# Reading the interface between a minibinder and ClpS

The target is the ATP-dependent Clp protease adapter protein ClpS, from Rhizobiaceae.

Target sequence: MAEDIILKPKTITKPKLERPKLYKVILVNDDYTPREFVIMVLKAVFRMSEETGYRVMLTAHRLGTSVVVVCARDIAETKSKEAMDLAKEAGFPLMFTTEPEE

Starting minibinder sequence: SDDAGEGLAILVAVIRAYLDSGRSKRRLLRLILGESERMQDFALILLRLRAAAARRRLARKGPDSEEARKARRQIRYAEEIMRAVRRAQRRRR

All structures and effects described here are computed predictions, and none has been confirmed by experiment.

## Around target Met40, Lys43 and Ala44

What does p.Glu6Tyr + p.Arg38Lys, in binder helices 1 and 3, do to the starting design?

Result: The predicted effect is negative. In the starting design, binder Glu6 makes a backbone hydrogen bond to target Glu82, and binder Arg38 donates a hydrogen bond to the backbone of target Lys43. The mutant cannot be placed reliably on ClpS, so its contacts are unknown. Lysine keeps the charge but may lack arginine's reach, although the tyrosine could equally be responsible. The starting design remains the current lead.

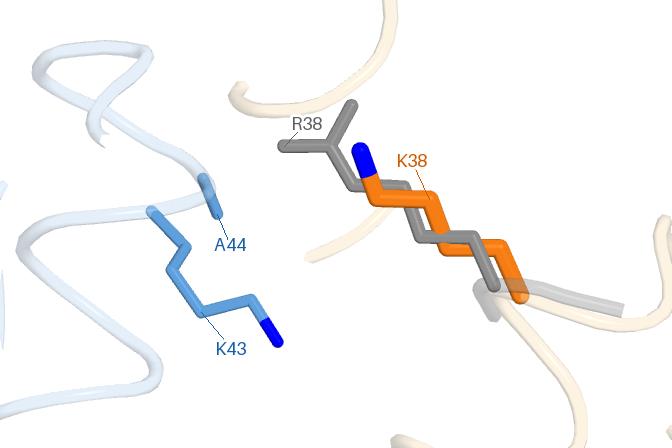
Binder p.Arg38Lys near target Lys43 and Ala44, with the old side chain in gray, the new one in orange and target residues in blue. Only one of the repeated predictions is pictured each time, with dashes for its possible hydrogen bonds; the text goes by what most predictions agree on, which may be fewer bonds.

Both mutations in p.Phe42Leu + p.Leu46Met exchange one hydrophobic residue of helix 3 for another. How does this mutant fare?

Result: It is predicted to impair binding severely. In the current lead, Phe42 rests against target Met40 and Ala44, and Leu46 against target Phe37 and Met40. No dependable arrangement emerges for the mutant. Shape probably matters here as well as oiliness, since leucine lacks the broad ring and methionine is more flexible than leucine, but the two effects cannot be separated. Neither mutation is kept.

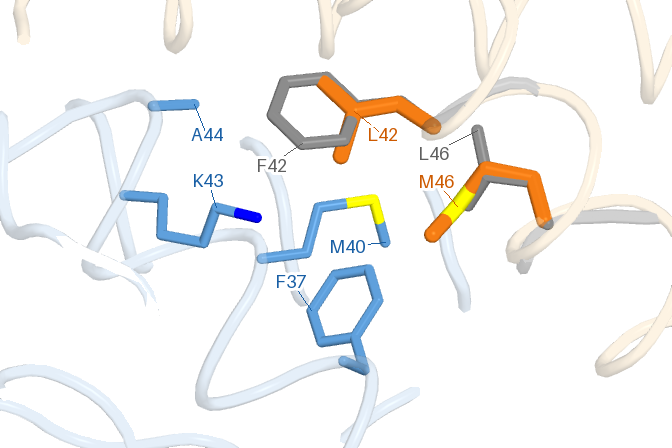
Binder p.Phe42Leu + p.Leu46Met, overlaid on the earlier design's pose, with target Phe37, Met40, Lys43 and Ala44.

What happens with p.Leu8Asn, which puts a polar side chain of similar size into helix 1?

Result: Predicted binding is greatly reduced. Binder Leu8 nestles among target Met40, Ala44 and Leu86, and with asparagine the binder's position becomes uncertain. An amide needs hydrogen-bond partners to replace the water it sheds on burial, and these nonpolar side chains offer little of the kind, which likely explains the loss. Leu8 stays.

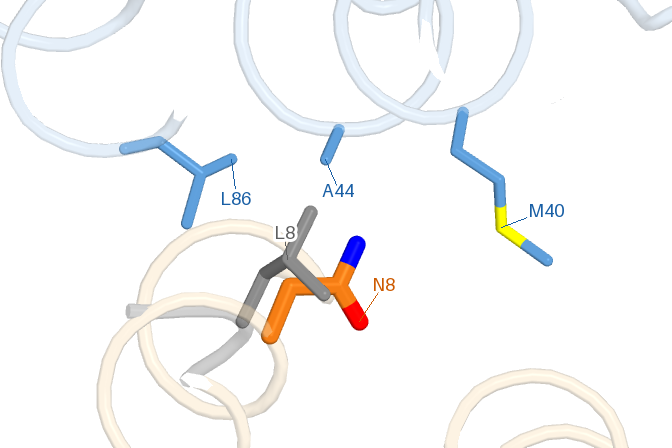
Binder p.Leu8Asn with target Met40, Ala44 and Leu86.

And if helix 3 receives a large aromatic ring through p.Arg38Trp?

Result: This is expected to hurt. Binder Arg38 hydrogen-bonds to the backbone of target Lys43, whereas the tryptophan mutant yields no trustworthy complex to inspect. A rigid, bulky indole may fit poorly where a flexible polar chain lies comfortably. The current lead is retained.

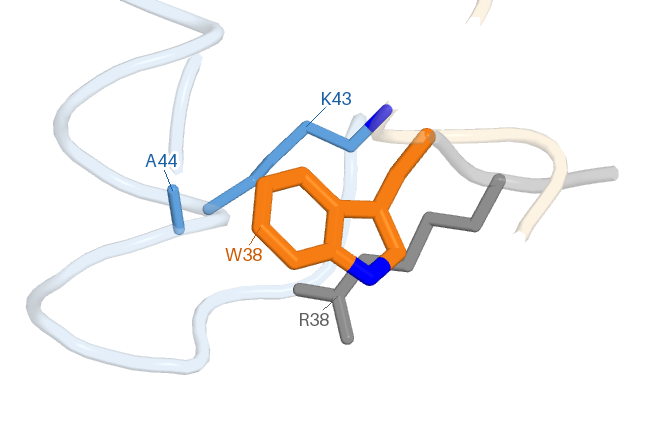
Binder p.Arg38Trp beside target Lys43 and Ala44.

What follows from p.Gly5Arg + p.Arg38Asp, which adds a positive charge to helix 1 and reverses one on helix 3?

Result: Predicted binding is essentially unchanged. Binder Arg5 keeps glycine's backbone-to-backbone hydrogen bond with target Ala44, leans on target Val45 and Glu82, and forms a salt bridge with that glutamate. Meanwhile binder Asp38 gives up the bond to target Lys43 and finds no lasting partner, and binder Phe42 loses touch with target Ala44. Gains on one helix may offset losses on the other, so the Arg38 bond appears dispensable, at least in this combination. The mutant is not carried forward.

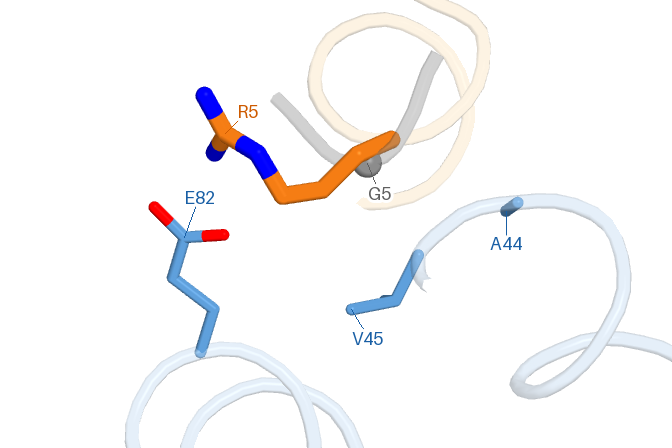
Binder p.Gly5Arg with target Ala44, Val45 and Glu82.

## Helix 3 and the target surface from Pro34 to Met40

How does the complex respond to p.Phe42Val + p.Leu49Lys, two turns apart on helix 3?

Result: The pair is predicted to destabilize it strongly. Binder Phe42 covers target Met40 and Ala44, and binder Leu49 meets target Pro34 and Phe37. Where the mutant would sit is unresolved. Valine is much smaller than phenylalanine and less favorable in a helix, while lysine brings a charge to a nonpolar patch. Either could account for the loss, and both are dropped.

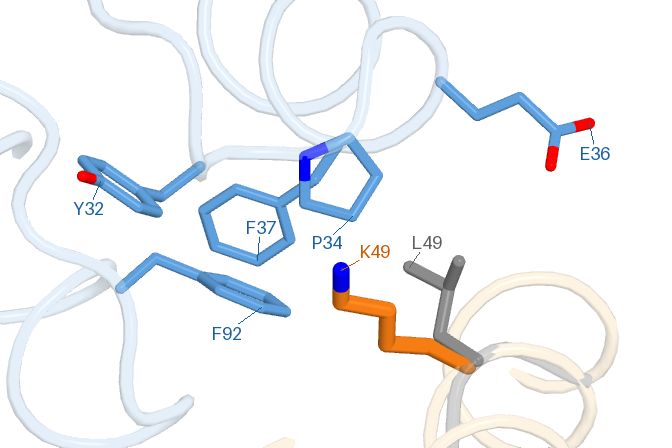
Binder p.Leu49Lys, superimposed on the earlier design's pose, with target Tyr32, Pro34, Glu36, Phe37 and Phe92.

In p.Ala4Phe + p.Leu49Val, a helix 1 side chain grows and a helix 3 side chain shrinks. What is the net effect?

Result: The predicted effect is strongly negative. In the current lead, the small Ala4 touches target Ala44, and Leu49 reaches target Pro34 and Phe37. The mutant has no well-defined bound position. Phenylalanine might crowd the first site, or valine might fall short of the second, but this mutant cannot distinguish the two. It is set aside.

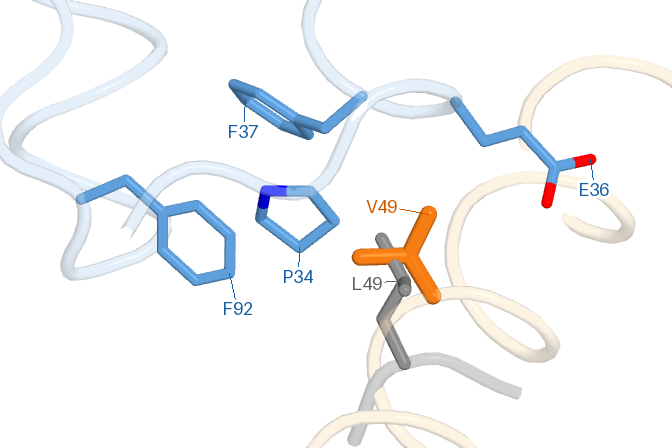
Binder p.Leu49Val with target Pro34, Glu36, Phe37 and Phe92.

What about p.Ile45His, on the same face of helix 3?

Result: Predicted binding is reduced. Binder Ile45 lies against target Met40, and the histidine mutant is modelled too uncertainly to assign contacts. A flat, polar imidazole is plausibly a poorer partner for methionine than a branched hydrocarbon is. Ile45 stays.

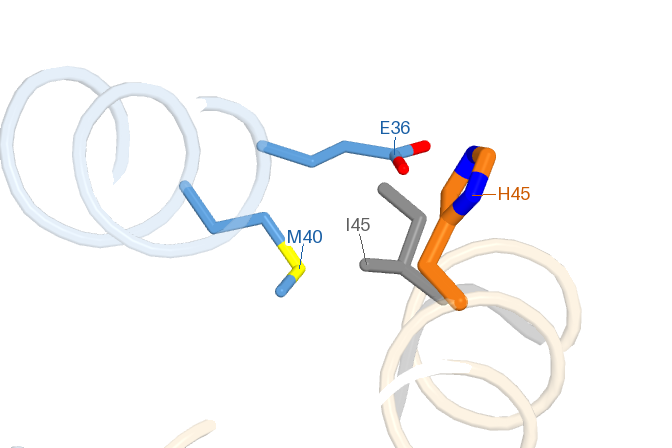
Binder p.Ile45His beside target Glu36 and Met40.

The mutant p.Gly7Ala + p.Phe42Tyr adds a methyl group to helix 1 and a hydroxyl to helix 3. Which way does it go?

Result: It is predicted to improve binding, and it becomes the current lead. Binder position 7 has no persistent contact with ClpS as either glycine or alanine. Binder Tyr42 keeps a ring on target Met40, though it lacks phenylalanine's contact with target Ala44. Elsewhere, binder Val12 now reaches target Leu86, and binder Arg16 settles against target Glu89 while losing its hydrogen bond to that residue's backbone.

These shifts do not clearly explain the gain. Alanine may steady the helix, since it favors helical structure more than glycine does, but neither mutation can be credited alone.

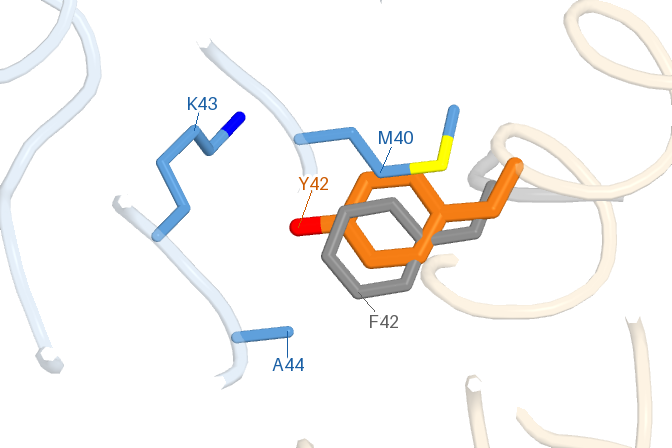
Binder p.Phe42Tyr with target Met40, Lys43 and Ala44.

## Helix 1 and target Leu86, Glu89 and Ala90

What does p.Val12Lys, a positive charge on helix 1, do to the current lead?

Result: It is expected to hurt badly. Binder Val12 fits against target Leu86, Glu89 and Ala90, and the lysine mutant settles into no convincing orientation. A nearby glutamate might seem to invite lysine, but valine probably occupies a snug, mostly nonpolar spot that suits neither the length nor the charge. Val12 is retained.

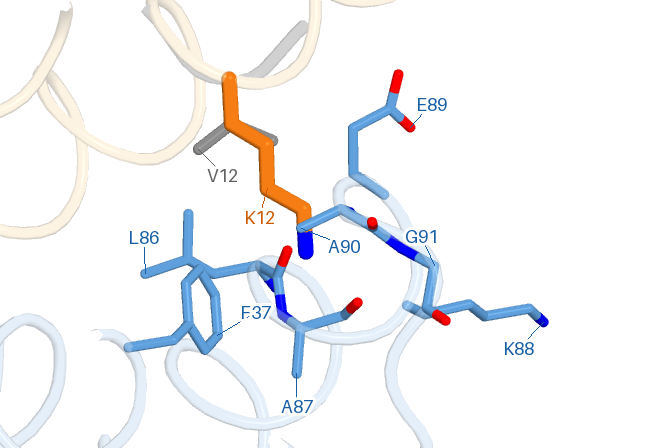
Binder p.Val12Lys, overlaid on the earlier design's pose, with target residues including Phe37, Leu86, Glu89 and Ala90.

How does p.Ala9Leu + p.Leu31Ile, in helices 1 and 2, compare with the current lead?

Result: The predicted effect is positive, and both mutations are carried forward. Binder Ala9 only grazes target Leu86, whereas Leu9 lies against both Leu86 and Glu89 of the target. Binder Val12 loses its contact with Leu86, and binder Arg16 no longer lies closely against Glu89. Binder position 31 makes no sustained contact before or after. The longer reach of Leu9 is the more visible explanation, although an effect of Ile31 on the binder's fold cannot be excluded.

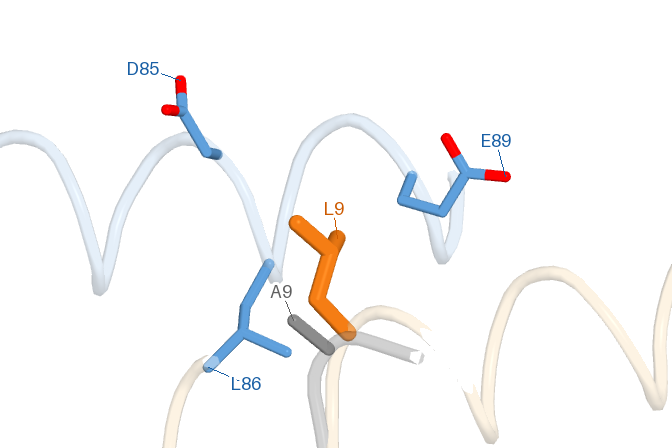
Binder p.Ala9Leu with target Asp85, Leu86 and Glu89.

## Beside target Glu36 and Glu89

What comes of p.Leu9Lys + p.Leu49Phe, with a charge on helix 1 and a ring on helix 3?

Result: Predicted binding falls sharply. In the current lead, Leu9 contacts target Leu86 and Glu89, and Leu49 contacts target Pro34. The mutant's interface cannot be modelled with confidence. The ring may be too bulky for the space beside Pro34, or lysine may sit poorly over Leu86, and the blame cannot be divided. Neither is kept.

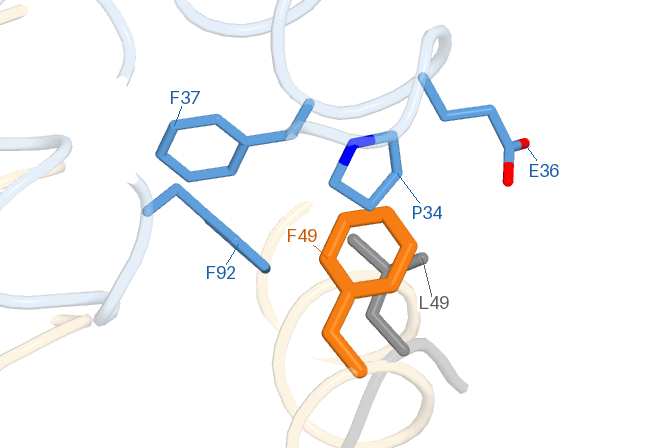
Binder p.Leu49Phe with target Pro34, Glu36, Phe37 and Phe92.

And a lysine on helix 3, introduced alone as p.Ile45Lys?

Result: It is predicted to destabilize the complex greatly. Binder Ile45 now touches target Glu36 as well as Met40. Lys45 preserves those contacts and adds a salt bridge to Glu36, while binder Arg38 loses its hydrogen bond to the backbone of target Lys43.

The contacts alone do not explain so large a drop. One possibility is that partly burying a charge beside Met40 costs more than the salt bridge repays, which would agree with the poor showing of polar histidine here. Isoleucine stays.

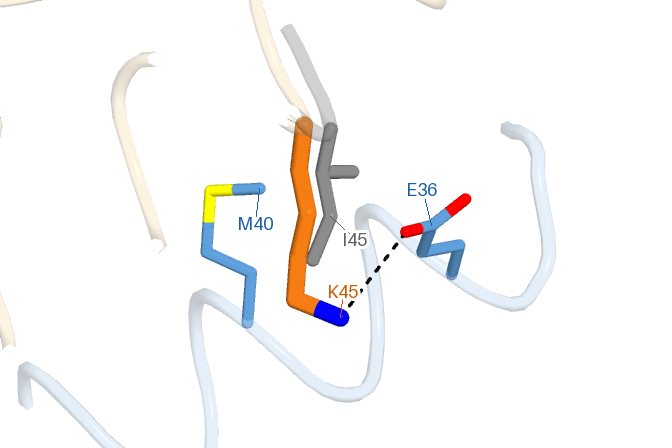
Binder p.Ile45Lys beside target Glu36 and Met40.

Back on helix 1, what is the effect of p.Leu9Arg?

Result: Predicted binding stays about the same. Binder Arg9 still rests on target Leu86, but it loses leucine's contact with target Glu89 and forms no salt bridge. Binder Val12 regains its contact with Leu86. Arginine's hydrocarbon stem may stand in for leucine. This tolerance of a positive charge points toward Phe49 as the larger problem in p.Leu9Lys + p.Leu49Phe, though lysine and arginine need not behave alike. The current lead keeps Leu9.

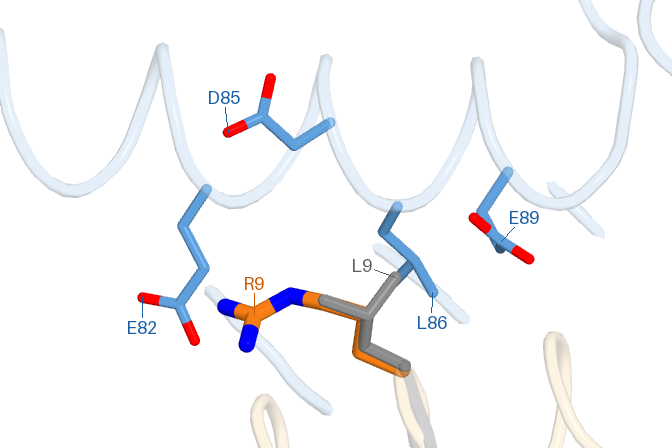
Binder p.Leu9Arg with target Glu82, Asp85, Leu86 and Glu89.

## The start of helix 1 and target Ala44

What does a negative charge near the binder's amino terminus do, as in p.Ala4Asp?

Result: It is expected to help, and this mutant becomes the current lead. By this stage binder Ala4 only brushes target Ala44, and Asp4 makes fuller contact with it. Aspartate is also generally favorable in the first turn of a helix, which may contribute. Target Arg47 is nearby, but no salt bridge to it is modelled.

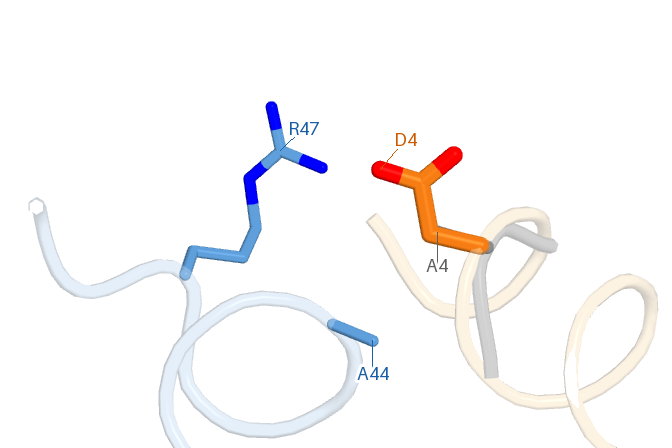
Binder p.Ala4Asp with target Ala44 and Arg47.

One turn along helix 1, how does the larger side chain of p.Leu8Trp fare?

Result: It is predicted to impair binding severely. Binder Leu8 sits against target Met40 and Leu86, and no reliable complex is predicted with tryptophan. The indole probably exceeds the available space. Together with the asparagine mutant, this suggests a site that selects for both nonpolar character and size. Leu8 is kept.

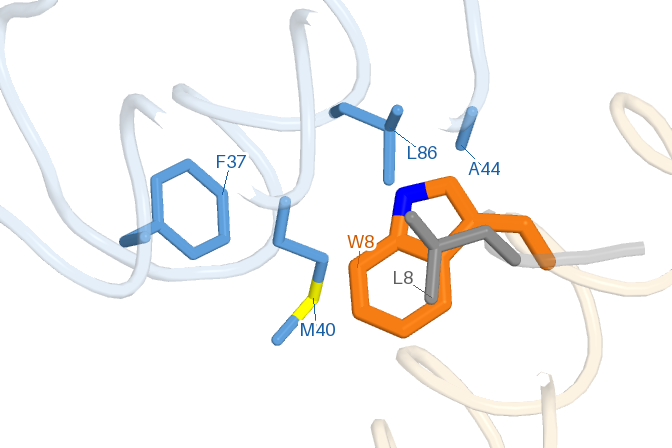
Binder p.Leu8Trp, superimposed on the earlier design's pose, with target Phe37, Met40, Ala44 and Leu86.

## The whole interface

The best design carries p.Ala4Asp + p.Gly7Ala + p.Ala9Leu + p.Leu31Ile + p.Phe42Tyr, and its predicted binding is far better than that of the starting design, with a confidently modelled interface.

Final sequence: SDDDGEALLILVAVIRAYLDSGRSKRRLLRIILGESERMQDYALILLRLRAAAARRRLARKGPDSEEARKARRQIRYAEEIMRAVRRAQRRRR

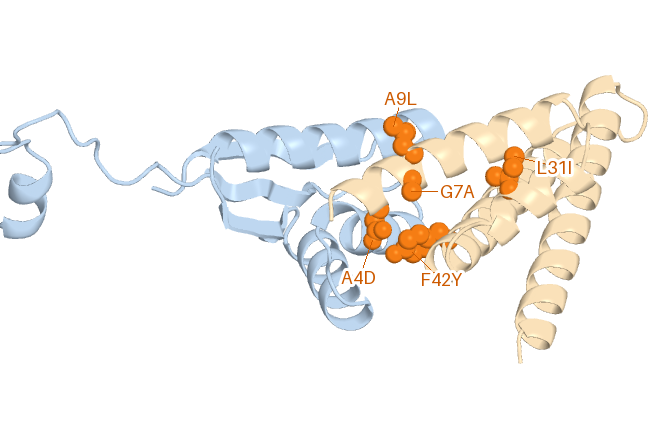
The whole final complex, with the target in pale blue, the binder in pale orange and the side chains that differ from the start as orange spheres.

So what does ClpS want from a binder? The predictions favor two helices presenting closely fitted, largely nonpolar side chains around target Met40 and Leu86. On binder helix 1, that means leucine at position 8 against both of those residues, compact valine at 12 against target Glu89 and Ala90, and aspartate rather than alanine at 4 beside target Ala44. Position 9 accepts leucine or arginine, each long enough to reach target Leu86.

On binder helix 3, they favor an aromatic ring at 42 and isoleucine at 45 over target Met40, leucine at 46 against target Phe37 and Met40, and leucine at 49 against target Pro34. The evidence for 42, 46 and 49 comes only from paired mutations. Salt bridges from binder Arg16 to target Glu89 and from binder Arg48 to target Glu36 flank this core, although no mutant tests them.

The predictions disfavor polar or oversized residues at binder position 8, lysine at 12, histidine or lysine at 45, and tryptophan at 38. Above all, they argue against trading a well-fitted hydrophobic side chain in the core for a charge, even when a target glutamate lies within reach.